The starting design is an antibody Fv directed at a type II toxin-antitoxin system HicA family toxin from Oerskovia turbata, and it sits mainly against the toxin's C-terminal helix. All structures and binding effects described here are computed, not measured.

Target sequence: MVSEQKTKDVVKMLTRAGWYRGRTVGSHSTWKSADGSRSVTVPDGHKEISPGVYRKILKAMNQEEE

Starting design: VH: QVQLVQSGAEVKKPGSSVKVSCKASGGTFSLYNISWVRQAPGQGLEWMGGIRLRRGITNYAQKFQGRVTITADESTSTAYMELSSLRSEDTAVYYCARWSNSDPEEPFWGQGTLVTVSS VL: DIVMTQSPDSLAVSLGERATINCKSSQSIVSPRTGIKYLAWYQQKPGQPPKLLIYWSSFRASGVPDRFSGSGSGTDFTLTISSLQAEDVAVYYCQQDFNGRATFGQGTKVEIK

Predicted complex (target, then binder):
Amino acid sequence: MVSEQKTKDVVKMLTRAGWYRGRTVGSHSTWKSADGSRSVTVPDGHKEISPGVYRKILKAMNQEEE
Amino acid sequence: QVQLVQSGAEVKKPGSSVKVSCKASGGTFSLYNISWVRQAPGQGLEWMGGIRLRRGITNYAQKFQGRVTITADESTSTAYMELSSLRSEDTAVYYCARWSNSDPEEPFWGQGTLVTVSS
Amino acid sequence: DIVMTQSPDSLAVSLGERATINCKSSQSIVSPRTGIKYLAWYQQKPGQPPKLLIYWSSFRASGVPDRFSGSGSGTDFTLTISSLQAEDVAVYYCQQDFNGRATFGQGTKVEIK
């Protein structure tokens, strides 16, 4: 159904939407929305992003009003 | 667990109005998006309009603009849909449904309210 | 309003065979920011409210069997039932929710051949 996503594609999507990488702990970083009001943990040290994590990233991005 | 319970069936005359209620329990009502969807006998689903409670924004389908009013009462966790100037073709089951941008995989539907418009 | 057109209006499929339903929107329903495709698929059986199968074009809702899958791009979307079961006899609807004004397709009735 939804497959693993390449980390580089997910990072590109986040960056294009104005999100930025904040604090990194190990292979995981906290990414924040442009105004800093939203955050999501991304395993951006991994080559691929699991479907479950990808869905969580999309939910965080979709919570923005408009 | 989110639950939506609608008011009971109604029989109405042409030209009158009907107001259907949709009482929510569970979750945080002020964050809900409530849609109203109807289905005439043997027909498809028809979105009528909705309210985004957090923003207080209502949207209506073009077909129903001017005849439908959607409101909500946060103190009772209840949404309402009022349809005016009823015609026989408005005979349908009316559903309320809750959905959320933060939880899109799990919309909740009311049980439906049959409104019969006959002379 | 965005018009959703389904095809076919009805189809009959043998048990265990693939059923394919198409849905076309009158304009793009894809977020330029996130790439989210605001297309859902619903299943409805007589006397019941609709049940969500697929959201965001390709994400399966909770408790939905793996034989249901969705795909699509831009304006063209597909629901696939890889191996039709008896309990899959129903009417299927696509729905867009791109701009706060949802619309449904006209429905596709799926029957056992």

Residues are numbered sequentially along each chain, not by an antibody scheme. In CDR-L2, light-chain W56 lies against target L58, K59 and N62, F59 against target V2, Y54, R55 and L58, and R60 against target M1. In CDR-L1, light-chain T34 meets target M61, I36 meets target L58 and N62, and Y38 hydrogen-bonds to target N62. Heavy-chain N101 makes a backbone hydrogen bond to that same asparagine. Target K59 receives packing from heavy-chain P104 and a salt bridge from heavy-chain E105, while heavy-chain R55 rests on target E65.

## Candidate 1

The predicted effect of heavy-chain N101→H with light-chain S58→A/A102→S is improved target engagement. Heavy-chain H101 keeps the backbone hydrogen bond to target N62, light-chain A58 still grazes target M1 and V2, and light-chain position 102 stays out of steady contact. Heavy-chain E105 loses its salt bridge to target K59, so the contacts do not explain the gain. All three changes enter the parent sequence, the best design so far and the basis of the next comparison.

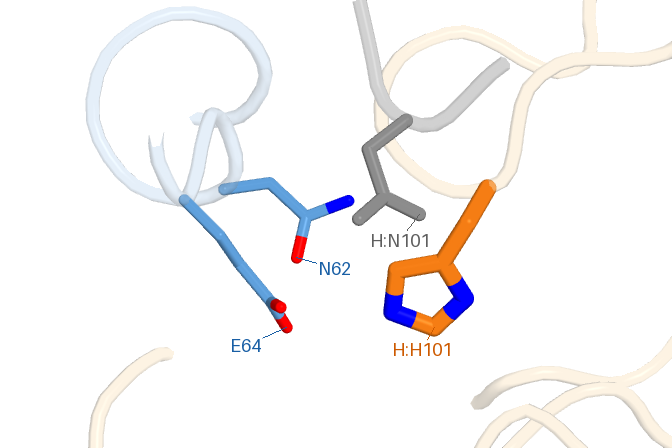
Heavy-chain N101→H beside target N62 and E64, with the old side chain gray, the new one orange and target residues blue. These views use one predicted model apiece and draw its polar contacts as dashes; the text goes by what most predictions agree on, which may be fewer bonds.

## Candidate 2

Applied to the parent sequence, light-chain W56→I is predicted to be highly detrimental to binding. The tryptophan covers target L58 and K59, and with isoleucine no reliable complex is modelled. A broad indole probably spans the leucine and the lysine's aliphatic stem as a short branched side chain cannot. The change is dropped.

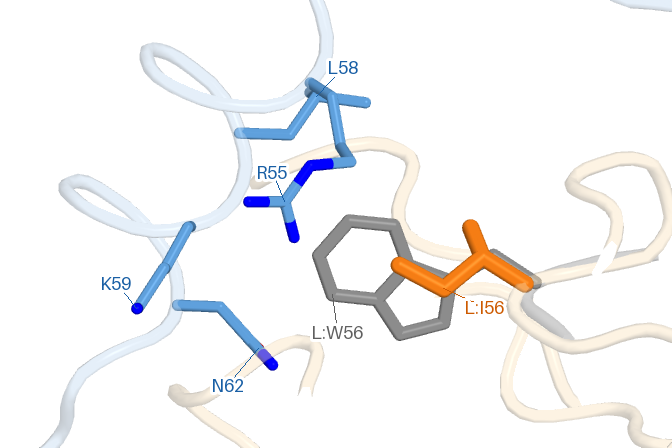
Light-chain W56→I overlaid on the parent pose, with target R55, L58, K59 and N62.

## Candidate 3

The light-chain A58→F/F59→H/R60→P variant's computed affinity sinks far below that of the parent sequence, which is retained. All three original residues touch the target's N-terminus, and F59 also covers target Y54, R55 and L58. The variant cannot be placed with confidence; added bulk, a more polar ring or a proline-constrained loop could each be responsible.

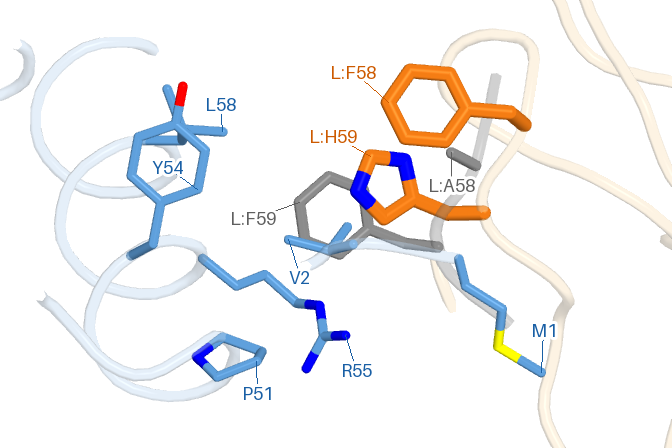
Light-chain A58→F/F59→H with target M1, V2, Y54, R55 and L58.

## Candidate 4

The variant with heavy-chain R55→N/D103→E and light-chain W56→Q is expected to bind far less tightly, and is discarded. In the parent sequence, heavy-chain R55 rests on target E66 and heavy-chain D103 forms salt bridges with target R55 and K59. No dependable pose remains. Losing the tryptophan's cover of target L58 and K59 is a plausible cause, given candidate 2, but is not isolated here.

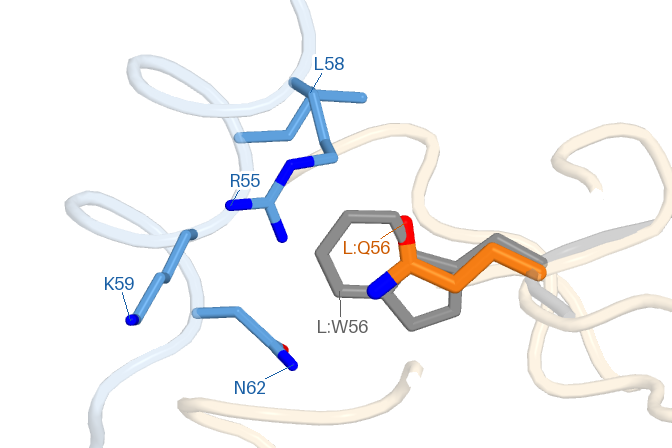
Light-chain W56→Q overlaid on the parent pose, with target R55, L58, K59 and N62.

## Candidate 5

In the heavy-chain R52→T/R55→F/D103→P mutant, predicted binding is greatly diminished. The changes remove two arginines near target E65 and E66, along with the aspartate paired with target R55 and K59. Lost charge complementarity may explain why the Fv finds no settled position. The parent sequence stands.

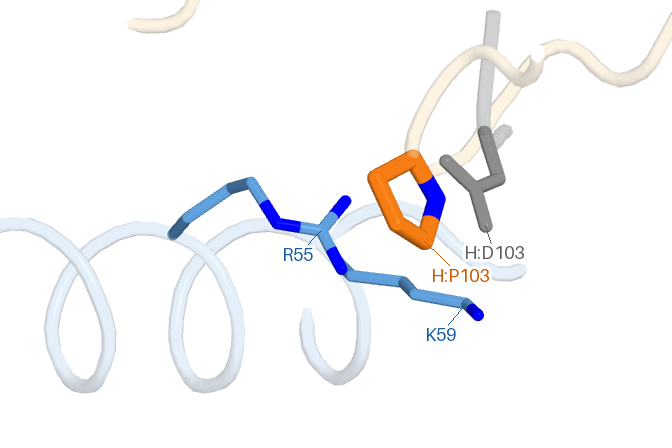
Heavy-chain D103→P overlaid on the parent pose, with target R55 and K59.

## Candidate 6

Heavy-chain S102→N with light-chain Y55→Q sharply reduces modelled engagement, and neither is kept. The serine fits against target N62 and Q63, whereas the framework tyrosine only brushes target R55. Without a trustworthy pose, crowding by the asparagine cannot be distinguished from lost aromatic support.

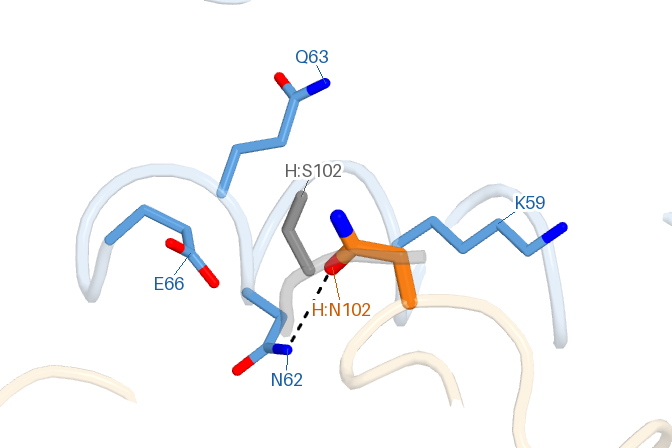
Heavy-chain S102→N with target K59, N62, Q63 and E66.

## Candidate 7

Applied together, heavy-chain R52→L/E105→I and light-chain A58→S are predicted to be detrimental to binding. The leucine gives up a glancing contact with target E65, and the isoleucine replaces a salt bridge to target R55 with simple packing. The serine grazes target M1 and V2 as alanine does, so the lost charges seem the likelier cause. The parent sequence is unchanged.

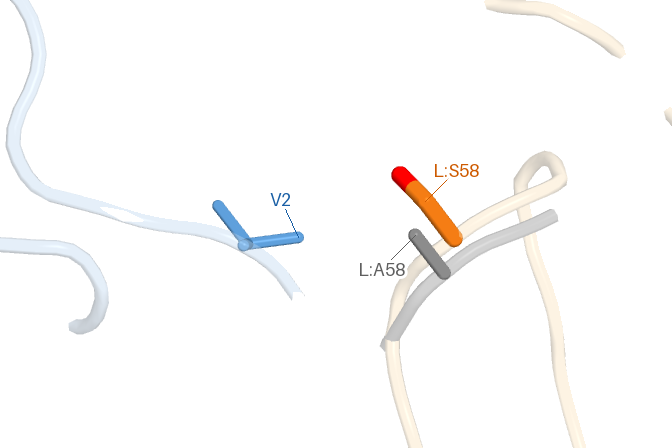
Light-chain A58→S beside target V2.

## Candidate 8

The heavy-chain S100→T variant's predicted affinity stays about level with that of the parent sequence. Serine has no steady target contact, and threonine only just reaches target E66, apparently too little to matter. The change is not adopted from this candidate.

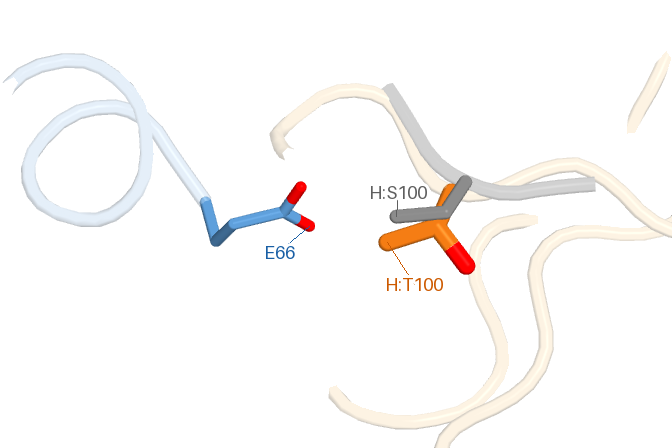
Heavy-chain S100→T beside target E66.

## Candidate 9

The light-chain T34→I/Y38→N/F59→V variant is predicted to bind much less tightly, and is set aside. It alters the contact with target M61, the hydrogen bond to target N62 and the aromatic cover over target V2, Y54, R55 and L58, leaving no credible pose. The smaller replacements for the two rings may fall short of the helix.

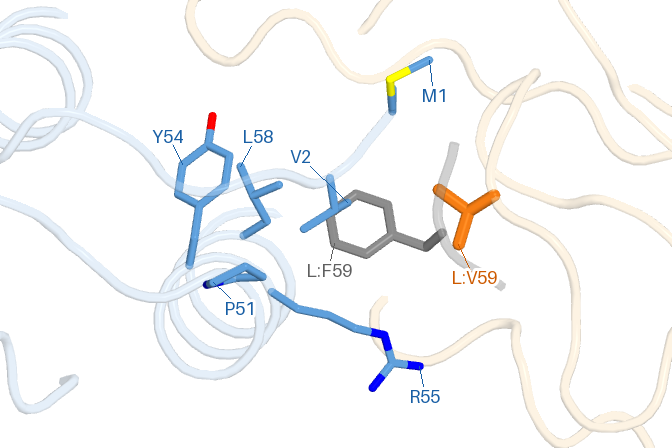
Light-chain F59→V with target V2, Y54, R55 and L58.

## Candidate 10

With heavy-chain R52→I/R55→N and light-chain T34→F, computed binding is severely diminished, and the parent sequence stays. The variant's placement is uncertain. The arginines' charge is lost beside target E65 and E66, and phenylalanine may be too large where threonine meets target M61.

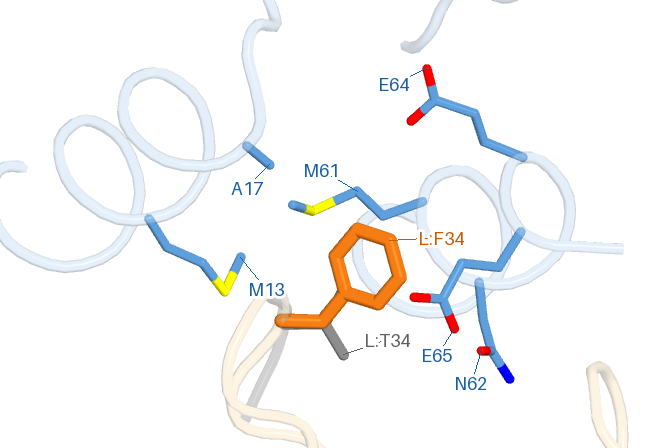
Light-chain T34→F with target M13, A17, M61 and E65.

## Candidate 11

The modelled effect of heavy-chain H101→Y with light-chain R33→N/F59→L is greatly reduced engagement, so none is retained. In the parent sequence, light-chain R33 lies along target A17 and hydrogen-bonds to the backbone of target M61, a reach that asparagine probably lacks. The variant has no reliable pose, however, and the larger ring near target N62 or the missing ring over target Y54 could matter equally.

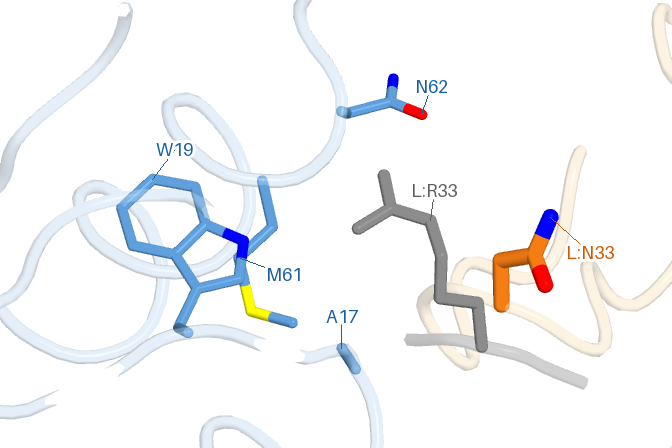
Light-chain R33→N overlaid on the parent pose, with target A17, W19, M61 and N62.

## Candidate 12

Applied to the parent sequence, heavy-chain S100→T with light-chain D97→N/F98→L is predicted to benefit binding. The threonine skims target E66, and neither light-chain position has steady target contact before or after. Elsewhere, heavy-chain R52 gains a hydrogen bond to the backbone of target E65, and heavy-chain H101 settles against target N62 and E65. Packing is lost between heavy-chain D103 and target K59, and between light-chain Y38 and target N62.

Since S100→T alone is neutral, the light-chain changes appear to contribute, perhaps by shifting neighbouring loops. All three are carried forward.

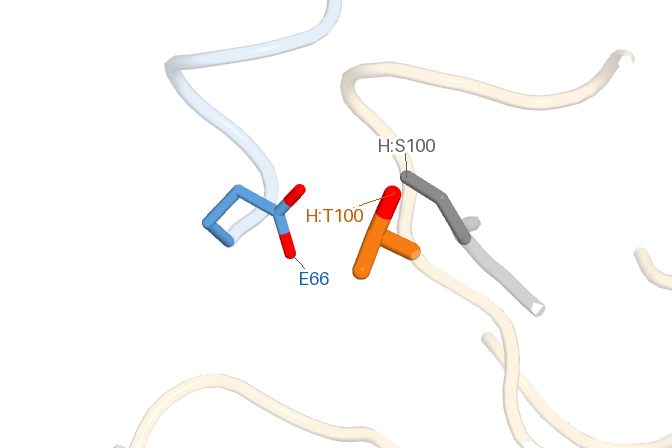
Heavy-chain S100→T with target E66.

## Candidate 13

With heavy-chain R52→Y/R55→K and light-chain T34→D, expected affinity falls far below that of the parent sequence, and the candidate is dropped. The parent's arginines hydrogen-bond to the backbone of target E65 and E66, which their replacements may not manage. Aspartate also brings charge beside hydrophobic target M61. No convincing pose is available to separate these explanations.

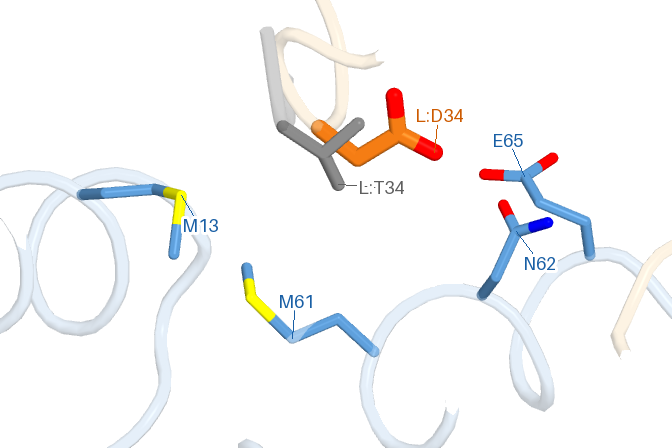
Light-chain T34→D overlaid on the parent pose, with target M13, M61, N62 and E65.

## Candidate 14

The light-chain Y38→K variant is predicted to bind less tightly, and is not kept. Lysine preserves the hydrogen bond to target N62 and adds a salt bridge to target E65. Light-chain S31 and T34 also gain hydrogen bonds to that glutamate, and light-chain R33 meets target E64. However, heavy-chain R52 and H101 lose their hold on target E65, and H101 its hydrogen bond to target E66. The light chain seems to draw the target's end away from the heavy chain, at a net cost.

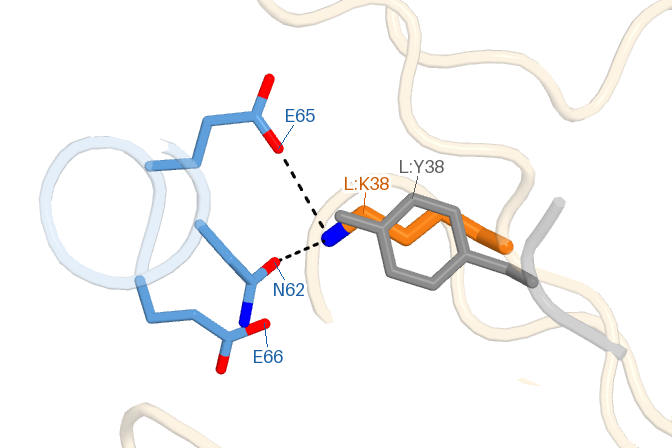
Light-chain Y38→K with target N62, E65 and E66.

## Candidate 15

In the heavy-chain P107→I mutant, predicted binding is enhanced, and the change joins the parent sequence. Neither residue steadily touches the target, but packing against target N62 passes from heavy-chain H101 to S102. Replacing proline may let CDR-H3 sit more favourably.

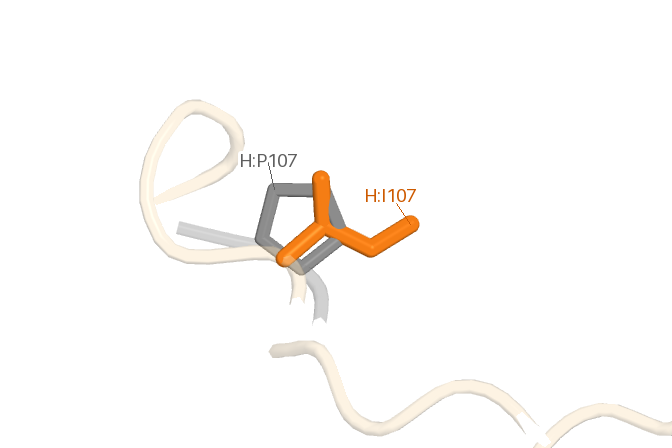
Heavy-chain P107→I, with no target residue close enough to draw.

## Candidate 16

Heavy-chain S102→D with light-chain T34→S/R60→F strongly reduces computed engagement, so the parent sequence is retained. Heavy-chain S102 nestles against target N62 and Q63 and hydrogen-bonds to target E66, which would probably repel an aspartate. The variant has no well-defined pose, and disturbed light-chain contacts with target M61 and M1 may also contribute.

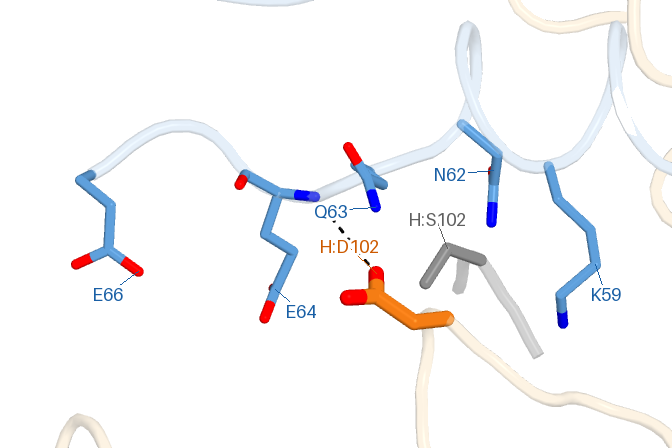
Heavy-chain S102→D with target N62, Q63, E64 and E66.

## Candidate 17

Applied to the parent sequence, light-chain V30→K/S57→N is predicted to be beneficial for binding, and both changes are kept. Neither position has steady target contact before or after, so the contacts leave this gain unexplained.

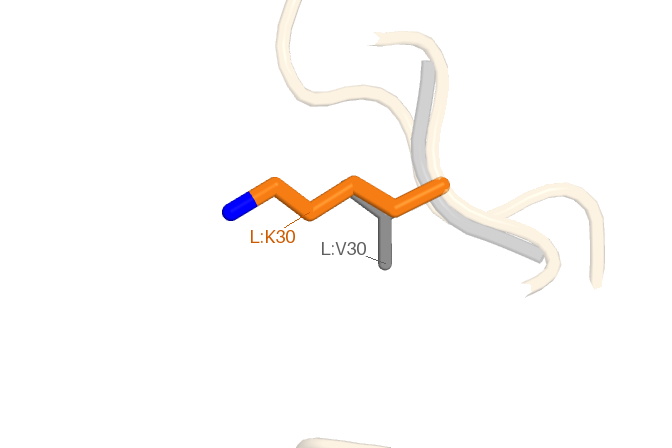
Light-chain V30→K, with no target residue close enough to draw.

## Candidate 18

The heavy-chain L31→N/D103→E variant's modelled affinity stays roughly level with that of the parent sequence. Position 31 remains out of steady contact, and glutamate reproduces the aspartate's packing and salt bridge with target K59, suggesting that either acid serves. Neither change is adopted.

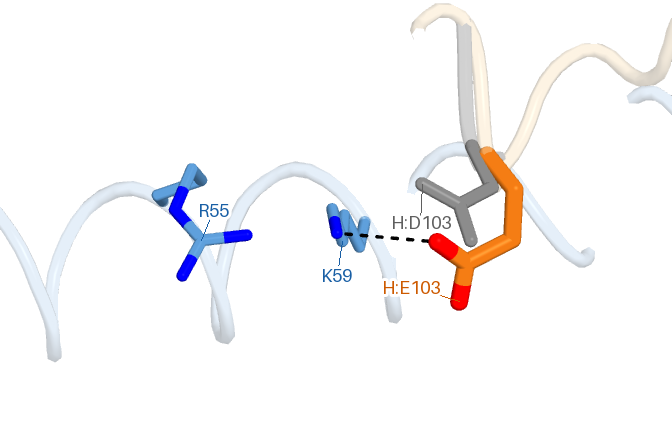
Heavy-chain D103→E with target R55 and K59.

## The final design and its interface

The best design is candidate 17, which has a confidently modelled interface and is predicted to bind far better than the starting design. It carries heavy-chain S100→T/N101→H/P107→I and light-chain V30→K/S57→N/S58→A/D97→N/F98→L/A102→S.

Final design: VH: QVQLVQSGAEVKKPGSSVKVSCKASGGTFSLYNISWVRQAPGQGLEWMGGIRLRRGITNYAQKFQGRVTITADESTSTAYMELSSLRSEDTAVYYCARWTHSDPEEIFWGQGTLVTVSS VL: DIVMTQSPDSLAVSLGERATINCKSSQSIKSPRTGIKYLAWYQQKPGQPPKLLIYWNAFRASGVPDRFSGSGSGTDFTLTISSLQAEDVAVYYCQQNLNGRSTFGQGTKVEIK

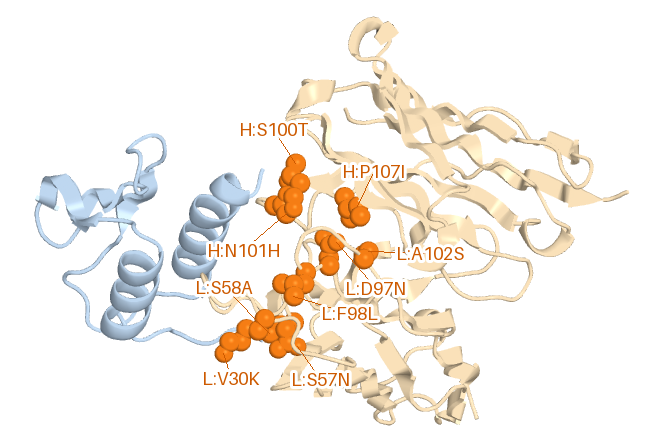
The whole final complex, with the target pale blue, the binder pale orange and side chains that differ from the start as orange spheres.

The predictions favour aromatic cover around target L58, supplied by light-chain W56 and F59 beside the aliphatic I36. The evidence is direct for W56, whereas F59 is changed only in combinations. They also favour keeping light-chain Y38 on target N62 and, less certainly, the compact T34 and long, basic R33 of the light chain at target M61.

At the target's acidic end, E64 to E66, the favoured partners are basic residues and hydrogen-bond donors: heavy-chain R52, R55, H101 and the small S102, together with light-chain R33. Target K59 instead suits an acid at heavy-chain position 103.

Designs fare poorly when they shrink the contacting aromatics, strip complementary charges, or include bulky or acidic residues at light-chain 34 or heavy-chain 102, although most of these changes are not tested alone. Even a new salt bridge can accompany a loss when existing contacts are displaced. The predictions favour preserving the contacting side chains and varying nearby loop positions whose side chains touch the target little or not at all.